# Designing a minibinder against a Brassicaceae MATH domain protein

The target is a MATH domain-containing protein from Brassicaceae, possibly only part of the full chain.

Target sequence: MVRKRESSESSDDEQRYSSSSEEWSESSEDVNEVVEVNGFQILDSQLSQVNEIFEKHPDIASDFKIENQQLKNAYMGVLLDLIMTLCQSPKDLTMENLNKADRTVLDLTKAGLKLHWLRQKLDEAFLKKERKRAIGVRIRELEEQVKKRKLNLSDLESDLKKQKAAALAVETPFDFSHVV

The starting design is a 63-residue minibinder: MSEEEIERKIARVIRIFSRRVANGELSDRAIERFKRLLDRIFRAYDNGDFATVLAYIEEFERQ

Predicted structure:
Amino acid sequence: MVRKRESSESSDDEQRYSSSSEEWSESSEDVNEVVEVNGFQILDSQLSQVNEIFEKHPDIASDFKIENQQLKNAYMGVLLDLIMTLCQSPKDLTMENLNKADRTVLDLTKAGLKLHWLRQKLDEAFLKKERKRAIGVRIRELEEQVKKRKLNLSDLESDLKKQKAAALAVETPFDFSHVV
Amino acid sequence: MSEEEIERKIARVIRIFSRRVANGELSDRAIERFKRLLDRIFRAYDNGDFATVLAYIEEFERQ
């Protein structure tokens, strides 16, 4: 169906003009500012975060293996997303999010990013999450032990009361009229 | 070995366990066994019994 020579040329020309109109309108509103930081092309909105990462970890990318500029920028975006995930409230940081973060750290490390410092933070997050689960189990166990011991105490108190009553009963002297 | 080093070892065990669960590598029975082992690790740690903590970590690593 796409063998008409003249239709192809008309369609191409119209698409180009339409693209120019949309580009002209979108160009004026969608300009993205990009700054180079240590070989990465960083959006202005991310610049403060990326600068802090390189300031604290200046060798983070010293063995980075990716040369393609678009891929390099994607790796930095993934790293930023990972860090923001770990900054979530502990209530919102699920085991699923932590497992995804673990896979991401592995992938970034295989690409040559030096992320020992981030691995340590991830390990801390896993520890906190599992610790919370284990504390819940321990609390439930202690509550059951307290309940059981309270019942045992109640039984002992009842037995003690019965023995004190029996002791009083044996102290009752015989009446003369019952002896005789 | 310092308490910090022991905590790092515990954290690594938890991460490895969580990864294996997420990957579907463990049966329900194995998951429950590892959770009980982690509970024992935390109790030993809270009691300051670090030799027992390390023994339980070695048990986890053998599986």

The site is helical, with target F126 and L127 lying among charged residues such as D102, R103, D123, E130, R131 and R133. Two binder helices face it. Below, residues numbered above 63 are the target's, and the rest are the binder's.

All structures and binding outcomes here are computed, not measured. Each candidate is built from and compared with the parent sequence, the best design so far.

## 1. E7S, I10N and F42G

Trying E7S, I10N and F42G lowers predicted binding sharply. On the second helix, F42 rests against target L127, E130, R131 and A134. Glycine keeps none of these contacts, and the binder shifts. On the first helix, S7 only grazes L127, as E7 does, while N10 moves against it. Losing the ring is the likeliest cause, though it is not isolated.

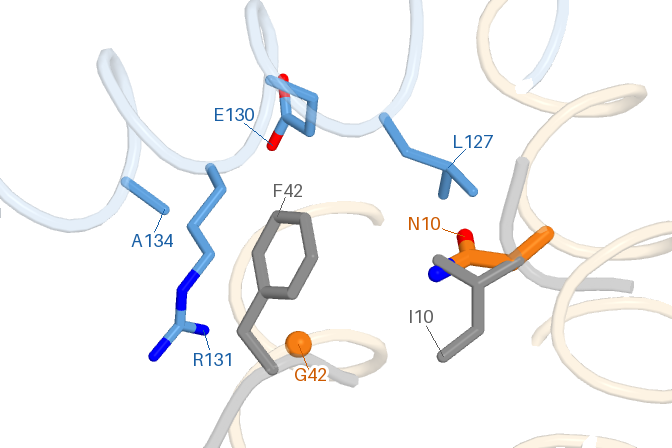
F42G and I10N near target L127, E130, R131 and A134, with old side chains gray, new ones orange and target residues blue. Only one of the repeated predictions is pictured each time, with dashes for its possible hydrogen bonds; only those that persist from model to model count as bonds in the text.

## 2. S18I, R19W and R43L

The binder is altered by S18I, R19W and R43L. Its modelled grip is greatly loosened, and it has no reliable placement. In the parent, S18 hydrogen-bonds to target N99, while R19 and R43 form salt bridges with D102 and E141. The hydrophobic replacements cannot reproduce these polar links.

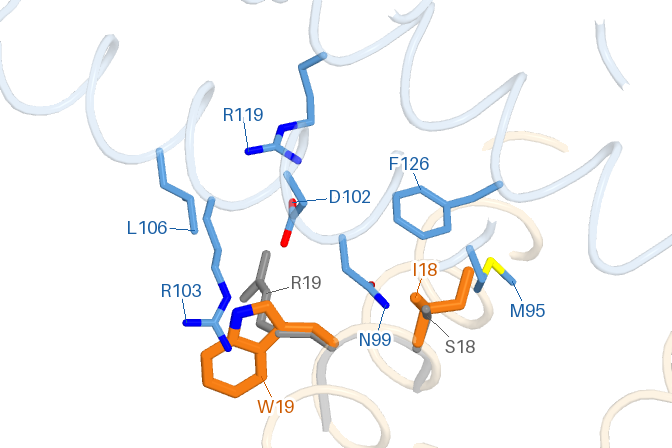
S18I and R19W, overlaid on the parent's pose, near target N99, D102 and F126.

## 3. R19Q, L38G and D39F

With R19Q, L38G and D39F, the binder is predicted to hold the target far less firmly. Q19 gives up the salt bridge to D102, and G38 largely loses the leucine's contact with E130. F39 trades a bridge to R133 for contact with A134 and R138, which apparently does not cover the losses.

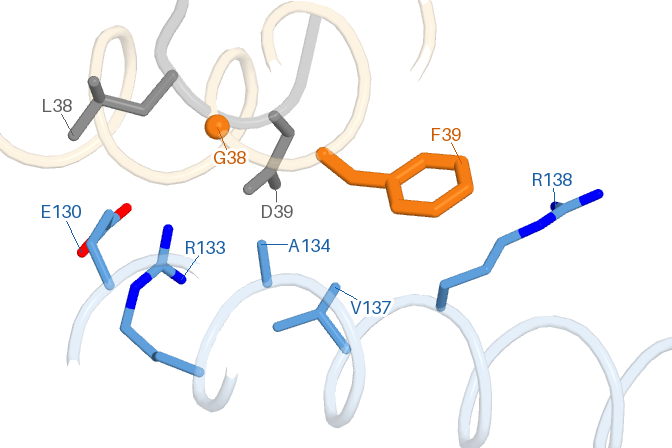
D39F and L38G near target E130, R133, A134 and R138.

## 4. R15L, K35F and F42V

Predicted binding, given R15L, K35F and F42V, drops steeply, and no dependable pose emerges. Parent R15 lies against target F126 and pairs with D123, while K35 leans on R133. This candidate removes both charges and shrinks the broad F42 side chain, so any of the three could be responsible.

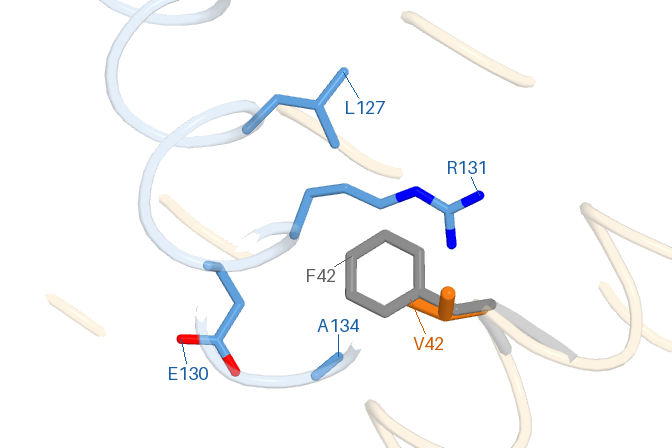
F42V, overlaid on the parent's pose, near target L127, E130, R131 and A134.

## 5. A22D, E32A and R40K

Trying A22D, E32A and R40K leaves predicted binding about level. D22 keeps the alanine's contact with N99 and adds a salt bridge to R103. Positions 32 and 40 have no lasting target contact before or after. An extra charge pair need not help, perhaps because exposed charges already interact well with water. The parent stays.

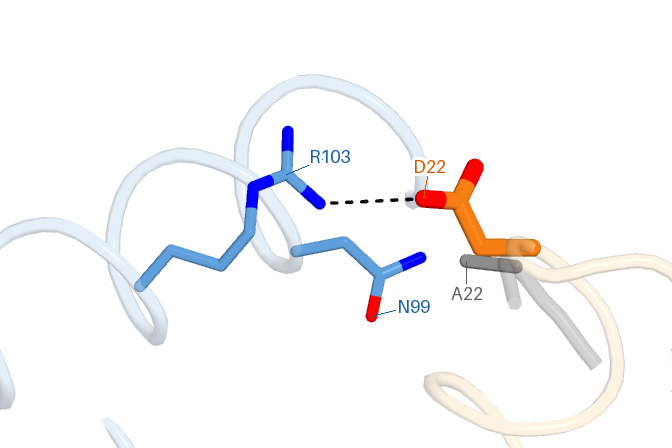
A22D beside target N99 and R103.

## 6. N23L, L38R and D46Y

The binder is altered by N23L, L38R and D46Y, and its computed grip is much weakened. L23 loses the hydrogen bond to R103, and Y46 loses the salt bridge to R131. R38 pairs with E130 but also sits near the positive R133, which may offset that gain.

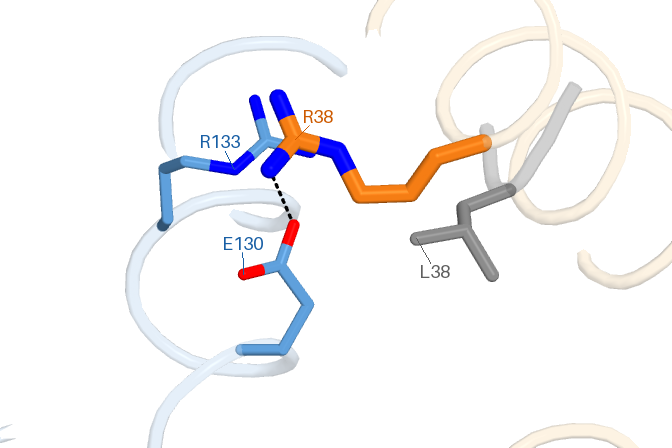
L38R near target E130 and R133.

## 7. I14W and S18H

With I14W and S18H, the binder is expected to hold far less firmly, and its position becomes uncertain. Parent I14 fits against F126, L127 and E130. One helical turn along, S18 also touches F126. Two rings in place of these smaller side chains plausibly crowd this surface.

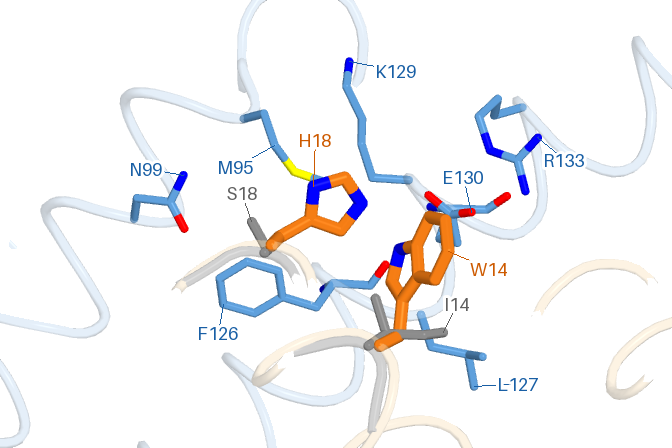
I14W and S18H, overlaid on the parent's pose, near target N99, F126, L127 and E130.

## 8. R19K, N23F and F42L

Modelled binding, given R19K, N23F and F42L, drops. K19 keeps the positive charge but not the D102 bridge, which R15 picks up. F23 loses the link to R103. L42 still meets E130 and R131 but no longer L127 or A134, suggesting that leucine covers too little surface.

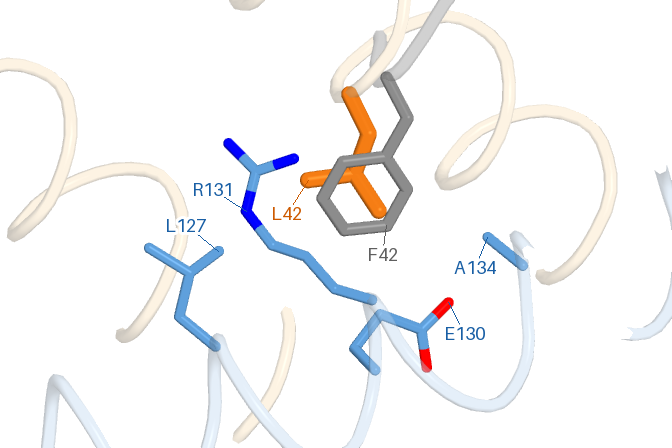
F42L near target L127, E130, R131 and A134.

## 9. I14F and R15H

Trying I14F and R15H cuts predicted binding heavily, leaving no trustworthy pose. Phenylalanine adds bulk where I14 meets F126 and L127. Histidine, shorter than arginine and mostly neutral, is unlikely to preserve the bridge to D123. Either could account for the result.

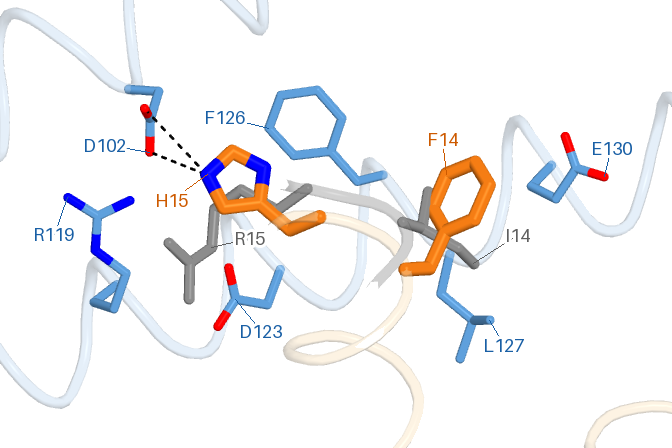
I14F and R15H near target D102, D123, F126 and L127.

## 10. R15W, D39Y and F42Q

The binder is altered by R15W, D39Y and F42Q. Its predicted grip is severely loosened, with no convincing docked arrangement. The new aromatic residues cannot form the parent's salt bridges to D123 and R133, and polar glutamine is probably a poor substitute for the ring against L127 and A134.

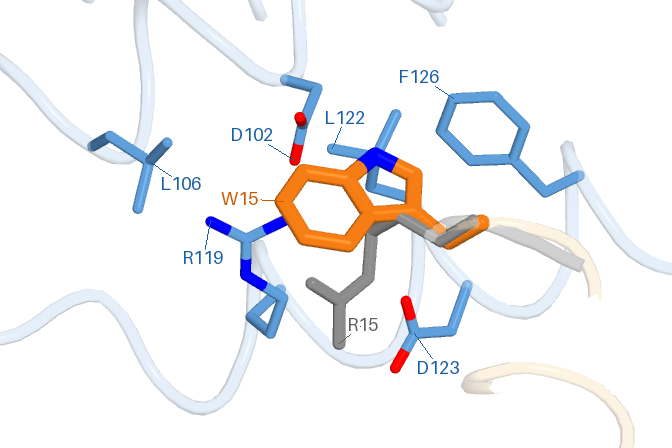
R15W, overlaid on the parent's pose, near target D102, R119, D123 and F126.

## 11. R12Q and K35I

With R12Q and K35I, the binder holds much less firmly in the model and cannot be placed reliably. R12 has no persistent target contact, so suspicion falls on K35, which lies against R133. Those modest contacts do not explain so large a drop.

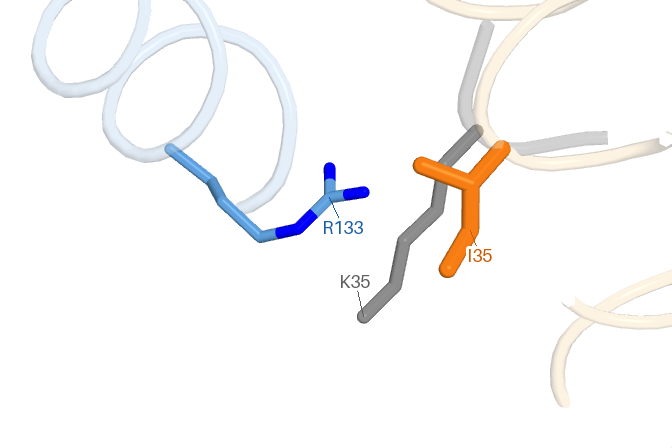
K35I beside target R133.

## 12. A22E and R43L

Predicted binding, given A22E and R43L, rises. E22 keeps the N99 contact and bridges to R103. L43 sits clear of the target, losing both the attraction to E141 and the unfavorable closeness to R138. Since D22 makes the same bridge without a gain in candidate 5, glutamate's longer reach or better fit to a helix may matter, as may removing R43. Both substitutions enter the parent sequence.

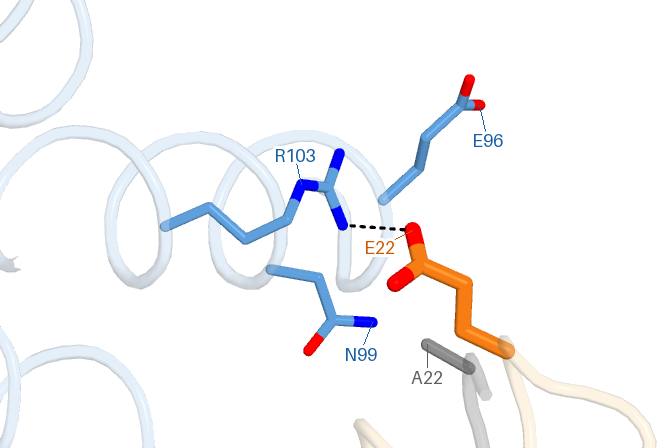
A22E near target E96, N99 and R103.

## 13. A11G, I14V and L38F

Trying A11G, I14V and L38F raises predicted binding. G11 only brushes D123, where alanine rests against it. V14 keeps F126 and E130 but lets go of L127, and F38 takes over the E130 contact. R15 now also reaches L122. Smaller side chains may let the first helix settle closer, though no single substitution can be credited. All three are carried forward.

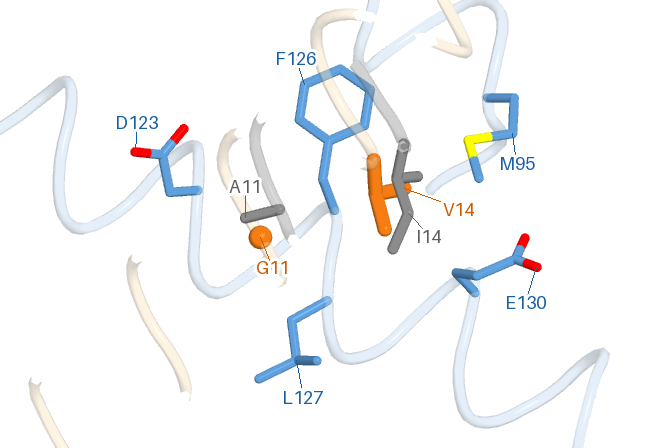
I14V and A11G near target D123, F126, L127 and E130.

## 14. R8K and D39N

The binder is altered by R8K and D39N, and its modelled grip is essentially unchanged. K8 keeps little of the arginine's contact with Q120. N39 replaces the R133 salt bridge with a hydrogen bond, suggesting that a neutral polar partner can suffice there. Neither substitution is kept.

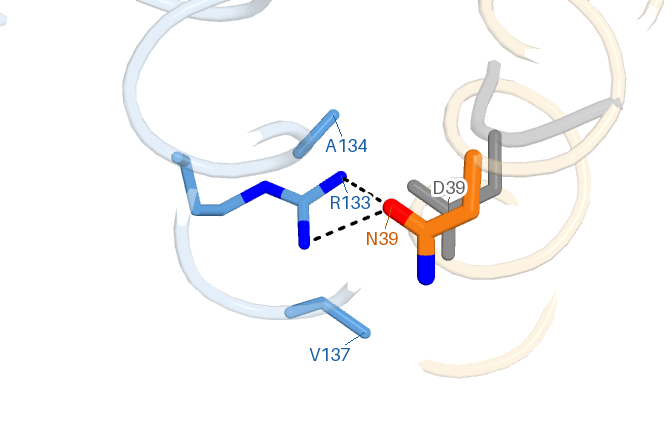
D39N near target R133, A134 and V137.

## 15. S2T and K35D

With S2T and K35D, the binder is predicted to hold far less firmly, and no clear pose remains. S2 lies in a loop with no regular target contact. K35 rests on R133 and makes a backbone hydrogen bond to it. Aspartate might seem a natural partner for arginine, but the lysine's long, flexible chain may matter more, an inference that also fits K35F and K35I.

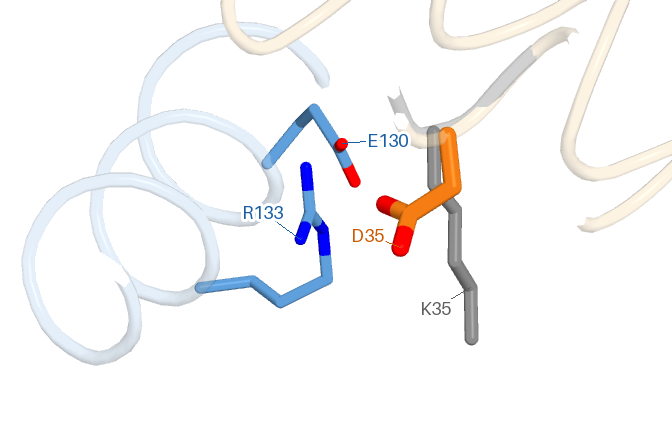
K35D, overlaid on the parent's pose, near target E130 and R133.

## What the target wants

The best design is candidate 13, which carries A11G, I14V, A22E, L38F and R43L. Its interface is confidently modelled, and it is predicted to bind better than the starting design.

Final sequence: MSEEEIERKIGRVVRIFSRRVENGELSDRAIERFKRLFDRIFLAYDNGDFATVLAYIEEFERQ

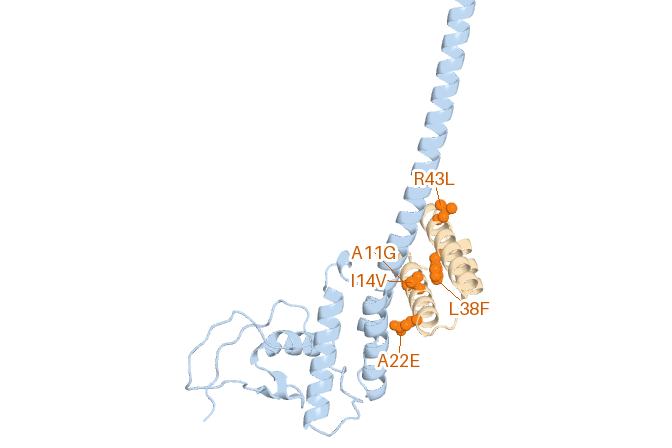
The final complex, with the target pale blue, the binder pale orange and side chains that differ from the start as orange spheres.

On the first helix, the predictions favor compact residues at 11, 14 and 18, facing the surface around target F126. They favor arginines at 15 and 19 for D123 and D102, and glutamate at 22 for R103.

On the second helix, they favor phenylalanine at 42 across L127, E130, R131 and A134, a large hydrophobic residue at 38, and lysine at 35 against R133. Aspartate or asparagine at 39 suits R133, and aspartate at 46 suits R131.

The predictions discourage rings at 14 or 18, a smaller side chain at 42, and replacing R15, R19 or K35. Because every candidate combines substitutions, each of these preferences remains an inference.